Minibinder variants against a Gordonia Tat pathway signal sequence domain protein

The target is a Tat pathway signal sequence domain protein from Gordonia.

Target sequence: MTNRKILRTAAIVAGTIGATVALTSPAGAAEPASLSIDGDLQIAPNVSVLGIDAVGTRTAAGVTSGTYVATVKLGGSSLPIQVKGPVTCIYTKGNTASLVYPITGSTPDILPAGARGALAVQITVRTGAADMVGVMGPMPTSSFRGCNPGPTPFPFSGDVETS

Starting binder sequence: QTFEEWLKSEWYSPAQSKFLVWEYKLAEFTKFYYEHIEAGDYEAIAKYREKLIPEVKKTIKELKENEDKMNQ

This is the structural model for those sequences.
Amino acid sequence: MTNRKILRTAAIVAGTIGATVALTSPAGAAEPASLSIDGDLQIAPNVSVLGIDAVGTRTAAGVTSGTYVATVKLGGSSLPIQVKGPVTCIYTKGNTASLVYPITGSTPDILPAGARGALAVQITVRTGAADMVGVMGPMPTSSFRGCNPGPTPFPFSGDVETS
Amino acid sequence: QTFEEWLKSEWYSPAQSKFLVWEYKLAEFTKFYYEHIEAGDYEAIAKYREKLIPEVKKTIKELKENEDKMNQ
Repeated sequence: MTNRKILRTAAIVAGTIGATVALTSPAGAAEPASLSIDGDLQIAPNVSVLGIDAVGTRTAAGVTSGTYVATVKLGGSSLPIQVKGPVTCIYTKGNTASLVYPITGSTPDILPAGARGALAVQITVRTGAADMVGVMGPMPTSSFRGCNPGPTPFPFSGDVETS
Repeated sequence: QTFEEWLKSEWYSPAQSKFLVWEYKLAEFTKFYYEHIEAGDYEAIAKYREKLIPEVKKTIKELKENEDKMNQ
């Protein structure tokens, strides 16, 4: 049972993690994660409208990276019209995965430089007897306080891999 | 600031706003579903879904028509 006098460990220290204050990893270690989503959001059975191609990882140090591309679909065909950005948050637990991506690019490239990354989107997928997906946003990127899963009202057809 | 407020902020042209509306329509239903599923208001959810399908299809057709003109 550690008391306040021994607190110097850490100086765990709100604000600074430099080697000076924590000899143990007191907090801030993250559960490593990986996420791959490759499939379609359907607005009705077999009616795909959004193609999702996302990969992401979170390291033990809590560093998240990855890419997300949303492709417009109509009549079973992909159109050369996309919205994209980096994955900045990943959630994986049980049958549920989610990610957040700031919108930084598009195909065709029509986003003004000053607006890139200002809005973000969260995608949530739940696997089961039927796979399901949901979309939150676009909303200001600062509105996302992580990526706890949202609702999944649309059928999803494709693959979700997590580890 | 909401998506609608962003559209009015002039950060995005009408063509760029239309480009983002496609995901926004899906998100509007996701939010509506969240707000009504707890209350068990399944009829409202079903009616919204029925209206959503033609609206999303129309949005996608408009994006396809504009894609031919963009050359970028």

All structures and effects on binding described here come from computer prediction, not from experiment.

Design 1. What does F29L, in the binder's second helix, do to the starting design? Result: Predicted affinity is far lower. Binder Phe29 rests against target Pro153 and Phe154, and with leucine there the binder cannot be placed reliably on the target. Leucine is also hydrophobic, so the loss suggests that this patch needs the size or flat face of an aromatic ring.

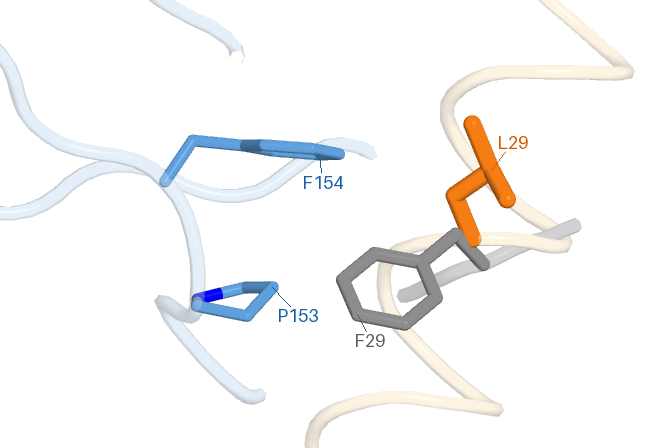
F29L beside target Pro153 and Phe154, with the old side chain in gray, the new one in orange and target residues in blue. In every panel, a dashed line is a polar contact in that particular model; the text follows the consensus of the predictions, so the two can differ.

Design 2. How does the starting design respond to W6F/L26G? Result: Computed binding goes down sharply. Binder Trp6, in the first helix, touches target Ala118, Leu119 and Pro140, while binder Leu26, in the second, sits among target Leu41, Val49, Leu50, Val135 and Phe154. The variant has no dependable bound structure. Glycine could both empty that hydrophobic pocket and loosen the helix, but the two changes are not tested separately.

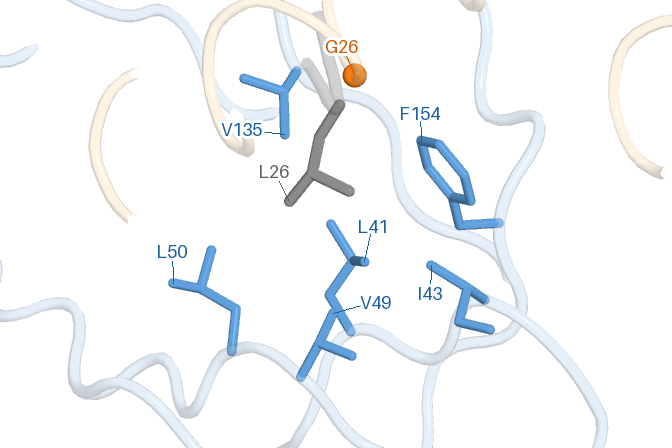
L26G among target Leu41, Val49, Leu50, Val135 and Phe154.

Design 3. What follows from Y34G in the second helix? Result: The change is predicted to improve binding, and this becomes the best design so far. Binder Tyr34 lies against target Pro151, which glycine only grazes. Binder Phe19 also loses target Thr107, and binder Leu26 loses target Leu50. The tyrosine ring appears dispensable, although these lost contacts do not explain the gain.

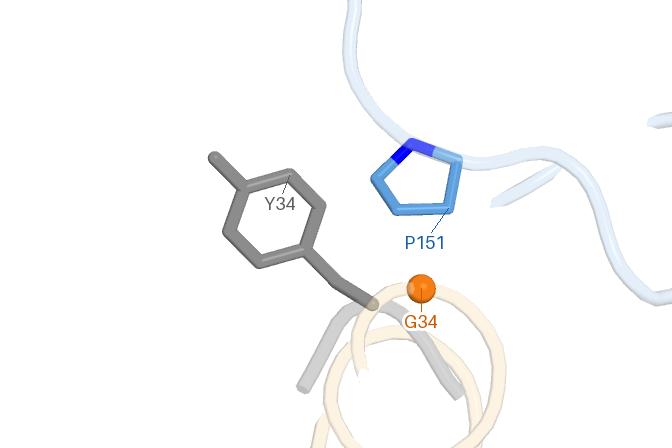
Y34G next to target Pro151.

Design 4. With Y34G carried forward, what is the effect of I53M in the third helix? Result: Predicted affinity is lower. Binder Ile53 contacts target Ile43, and the longer methionine reaches target Ala44 as well. The contacts offer no clear reason for the decline, but they show that touching more of the target need not make a better design.

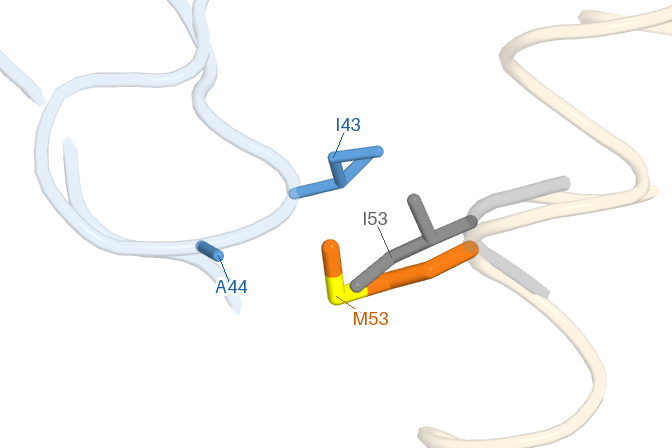
I53M with target Ile43 and Ala44.

Design 5. How does F19I/R49L compare with the best design so far? Result: The pair is expected to reduce affinity greatly. Binder Phe19, in the second helix, covers target Ile81, Gln82, Val83, Ser106 and Ile110. Binder Arg49, in the third, forms a hydrogen bond to the backbone of target Pro153. The changes remove both the ring and the hydrogen-bonding side chain, and no convincing complex emerges. Neither change can be blamed alone.

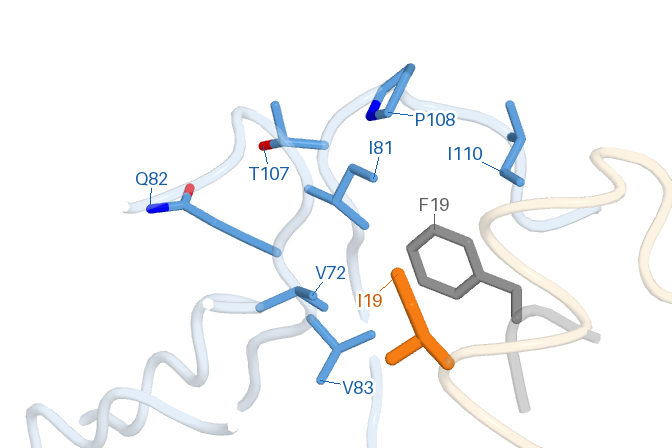
F19I near target Ile81, Gln82, Val83 and Ile110.

Design 6. What happens with F29I? Result: It is predicted to be very harmful. The modelled binder no longer settles into a trustworthy position once the ring facing target Pro153 and Phe154 is gone. Two aliphatic replacements have now fared alike, which supports the inference that this proline and phenylalanine favor an aromatic partner.

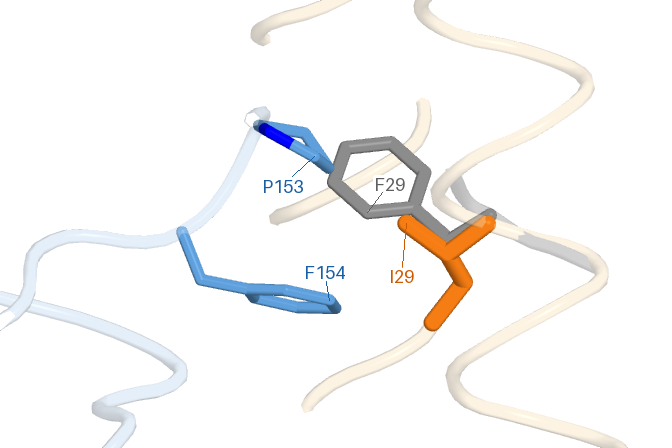
F29I facing target Pro153 and Phe154.

Design 7. And what of Y33V, one helical turn further along? Result: Computed binding goes down steeply. Binder Tyr33 and its valine replacement both touch target Pro153. Elsewhere, binder Val56 loses target Ile43, while binder Trp11 gains target Gly114 and Ala115 and binder Phe19 regains target Thr107. These shifts hardly account for so large a drop. Possibly valine covers the proline less fully than a ring does.

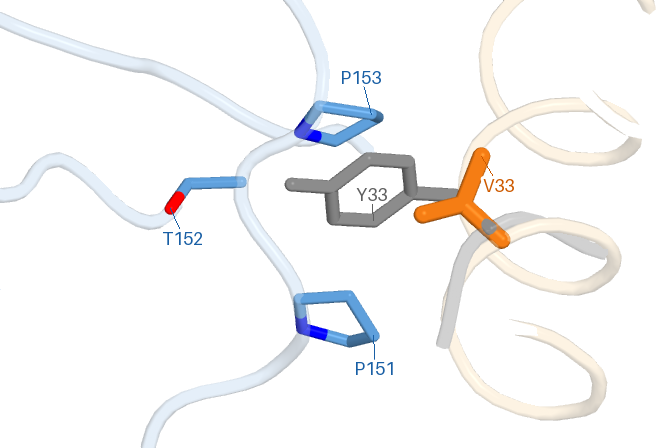
Y33V alongside target Pro151, Thr152 and Pro153.

Design 8. What does E23D/A27I do in the middle of the second helix? Result: Predicted affinity is much lower. Binder Glu23 hydrogen-bonds to target Tyr101 and touches Val121 and Pro138, while binder Ala27 lies against target Val135, Met136 and Gly137. The variant's placement is too uncertain to give new contacts. Aspartate may be too short for the site, or branched isoleucine may fit poorly, and these possibilities cannot be separated.

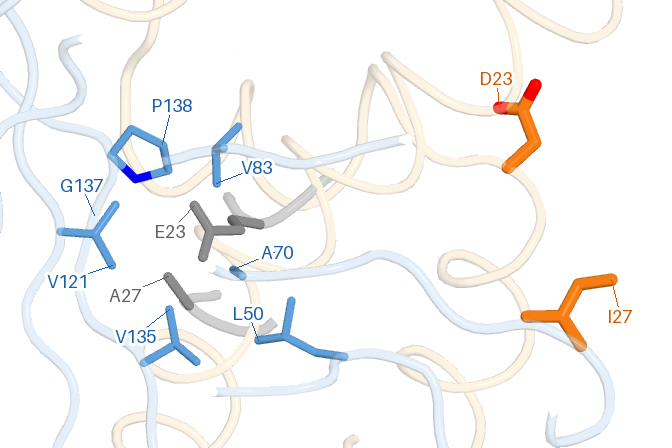
E23D/A27I laid onto the earlier design's pose, near target Val121, Val135, Gly137 and Pro138.

Design 9. How does the binder fare with E10R/Q16M? Result: Computed binding is about the same, and the pair is not kept. Binder position 10, in the first helix, has no lasting contact with the target with either charge. In the second helix, binder Gln16 touches target Ile110 and hydrogen-bonds to its backbone. Methionine gives up that bond but contacts both target Ile110 and Leu111, perhaps an even trade.

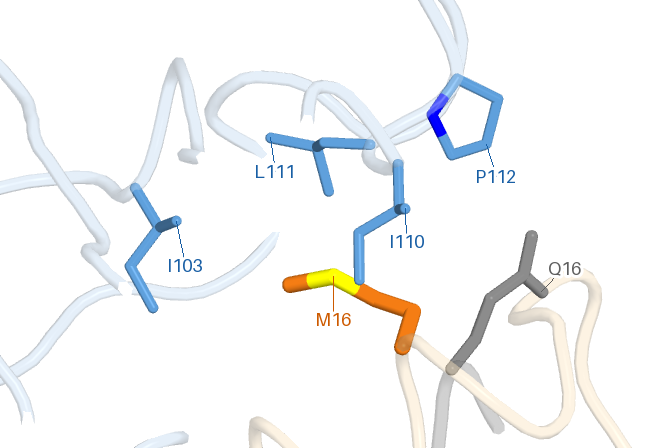
Q16M beside target Ile110, Leu111 and Pro112.

Design 10. What comes of Q16M/W22I? Result: The pair is expected to enhance affinity, and it joins Y34G in the best design so far. Binder Met16 trades the backbone hydrogen bond for hydrophobic contact with target Val83 and Ile110. In the same helix, binder Trp22 lies on target Val49, Leu50 and Val72, whereas isoleucine finds no consistent partner. Binder Trp11 gains target Gly114 and Ala115, and binder Tyr12 gains target Leu111, while binder Glu23 and Tyr24 lose target Val121 and Pro138, respectively. The binder may be seated a little differently, and the credit belongs to the pair.

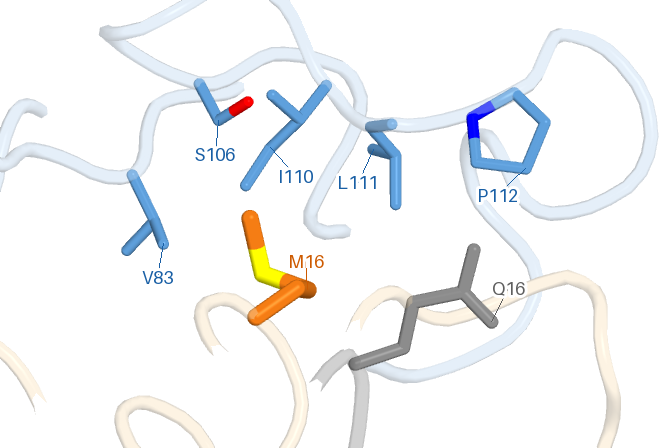
Q16M with target Val83, Ser106, Ile110 and Leu111.

Design 11. On this new background, what does E23M do? Result: The change is predicted to be harmless but brings no gain, so glutamate stays. Methionine forfeits the hydrogen bond to target Tyr101, keeps target Pro138 and adds Leu50 and Val121. Meanwhile, binder Phe19 loses target Leu50, Ala70 and Gln82. In these largely nonpolar surroundings, the new packing may offset what is lost.

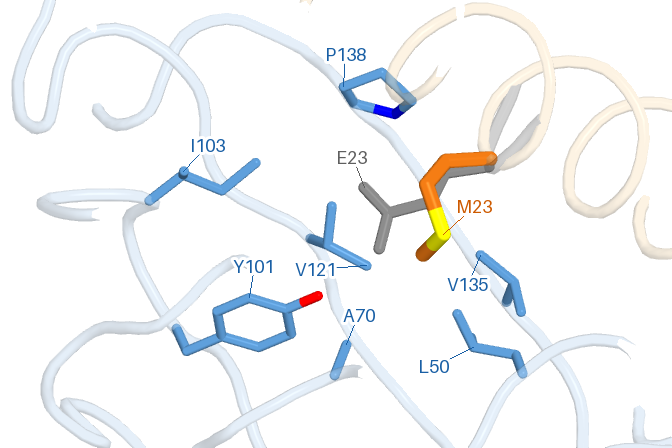
E23M among target Leu50, Tyr101, Val121 and Pro138.

Design 12. Where does M16I/F19I leave the binder? Result: Predicted affinity is essentially unchanged, and the pair is set aside. Binder position 16 keeps target Ile110 but loses Val83. Binder Phe19 spans target Leu50, Ala70, Val72, Ile81, Gln82 and Val83, of which isoleucine retains Ile81 and Val83. Binder Ile22, Glu23 and Tyr24 gain contacts as Trp6 and Tyr12 lose some. A smaller hydrophobic residue thus seems adequate at position 19 in this setting.

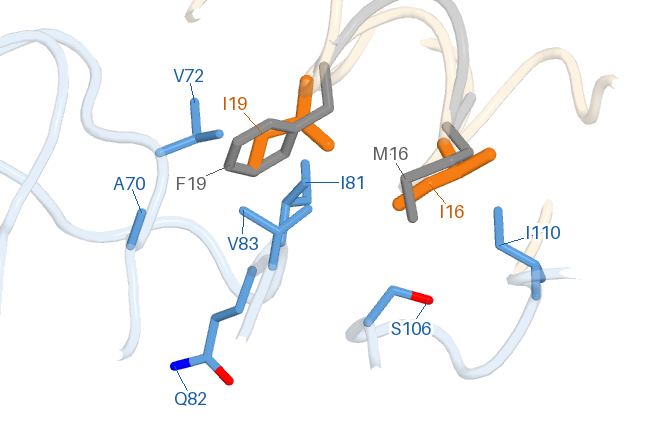
M16I/F19I near target Ile81, Gln82, Val83 and Ile110.

Design 13. What is the outcome of F19Q/Y33M? Result: These changes are predicted to impair binding severely. Of the broad patch under binder Phe19, glutamine keeps only target Ile81. Binder Met33 still touches target Pro153, as tyrosine does, while binder Trp6 loses target Ala118 and binder Tyr12 loses target Leu111 and Ala115. A polar amide on a hydrophobic surface could be responsible, as could the missing ring at position 33.

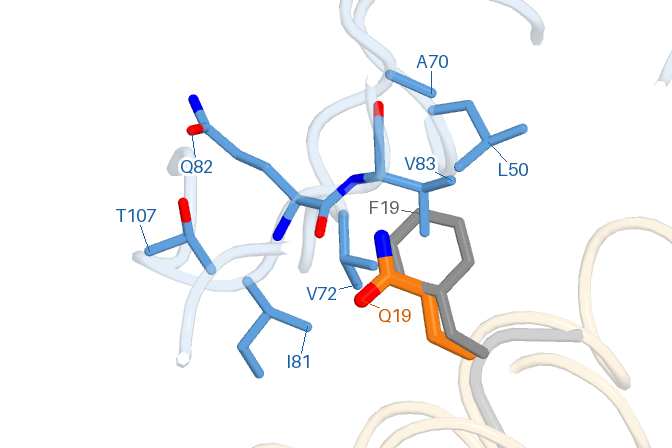
F19Q against target Leu50, Ala70, Val72, Ile81 and Val83.

Design 14. How does A27M affect the best design so far? Result: Computed binding holds roughly steady, and alanine is retained. Binder Ala27 touches target Val135 and Met136, whereas methionine extends along target Met136, Gly137 and Met139. Binder Thr30 and Lys31 pick up target Met136, but binder Lys64 and Glu67 lose target Leu79 and Ile81, respectively. There appears to be room for a flexible side chain here, without any net reward.

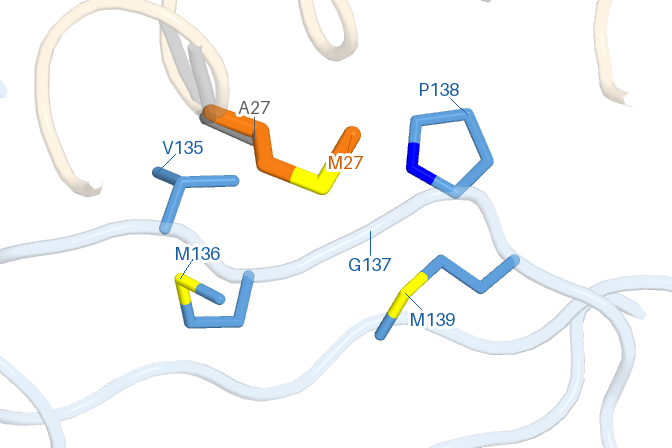
A27M along the target stretch from Val135 to Met139.

Design 15. What does W11G do in the loop between the first two helices? Result: Predicted affinity is far higher, making this the best design so far. Binder Trp11 rests on target Gly114 and Ala115, while glycine merely brushes target Pro112. Binder Tyr12, Phe19 and Leu63 gain target Pro112, Thr71 and Leu79, respectively, although some contacts elsewhere disappear. Shedding the bulky ring, or gaining glycine's backbone freedom, may let the loop and helices settle more favorably.

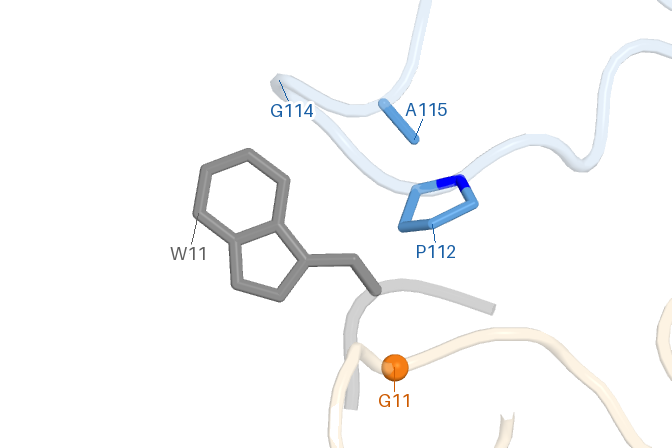
W11G near target Pro112, Gly114 and Ala115.

Design 16. With W11G carried forward, what follows from the charge reversal R49E? Result: Little effect on affinity is expected, and arginine stays. The hydrogen bond from binder Arg49 to the backbone of target Pro153 disappears, and glutamate only skims target Ile43. Binder Met16 and Leu63 both gain target Ile81. Neither that bond nor the positive charge seems essential on this background.

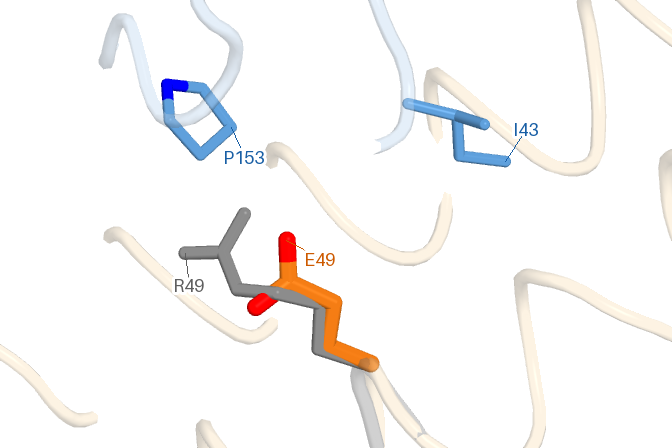
R49E with target Ile43 and Pro153.

Design 17. What does I53M do to the present best design? Result: Computed binding stays about level, and the change is not adopted. Methionine again adds target Ala44 to the existing contact with Ile43, and binder Leu52 now touches target Ile43 too. The contrast with design 4 suggests that the cost of a change depends on the rest of the binder.

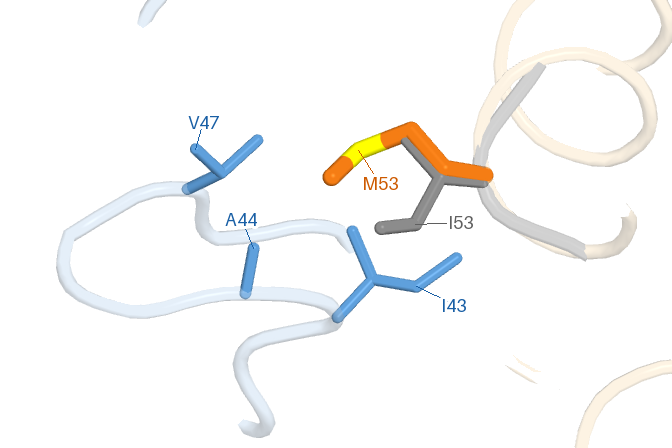
I53M beside target Ile43, Ala44 and Val47.

Design 18. How does V56A, in the third helix, turn out? Result: It is predicted to be harmless, with no advantage, so valine remains. Binder Val56 sits against target Ile43 and Val49, while alanine scarcely reaches Ile43. The valine's packing therefore seems to contribute little by itself.

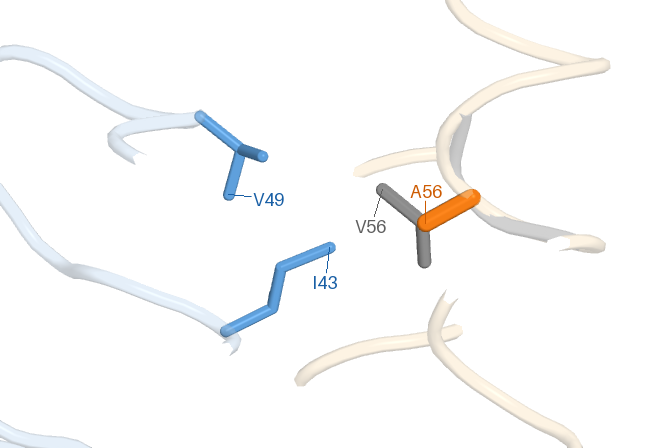
V56A facing target Ile43 and Val49.

The best design overall is design 15, which carries W11G/Q16M/W22I/Y34G. Its predicted affinity is far higher than that of the start, and its interface is modelled with confidence.

Final sequence: QTFEEWLKSEGYSPAMSKFLVIEYKLAEFTKFYGEHIEAGDYEAIAKYREKLIPEVKKTIKELKENEDKMNQ

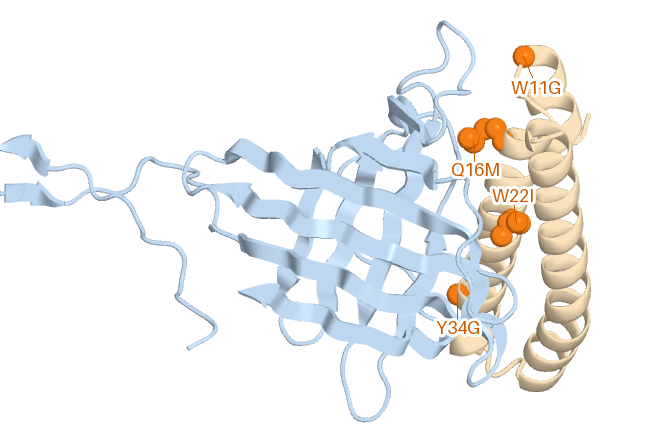
The whole final complex, with the target in pale blue, the binder in pale orange and the side chains that differ from the start as orange spheres.

The predictions favor a binder whose second helix lays a mostly hydrophobic face across the target's strands and neighboring loops. The clearest preference is for aromatic rings at binder Phe29 and Tyr33, which together cover target Pro151, Pro153 and Phe154. Binder Leu26 fills the pocket around target Leu41, Val49 and Val135 and seems worth keeping, though it is changed only as part of a pair. Binder positions 16 and 19 suit hydrophobic side chains facing target Ile81, Val83 and Ile110, with methionine and phenylalanine in the best design and a pair of isoleucines tolerated. Binder Thr30, which hydrogen-bonds to the backbone of target Val135, and binder Ile60, against target Val49, Val72 and Leu74, belong to the interface but are never varied.

Elsewhere the predictions favor less bulk: glycine at binder positions 11 and 34, and isoleucine at 22 together with Met16. They tolerate methionine at 23 or 27, glutamate at 49 and alanine at 56, so the hydrogen bonds of binder Glu23 and Arg49 each appear replaceable. They argue against aliphatic replacements for the rings at 29 and 33, and against the combinations W6F/L26G, F19I/R49L, E23D/A27I and F19Q/Y33M. At binder position 53 they give no reason to leave isoleucine, since methionine touches more of the target with no gain in predicted affinity.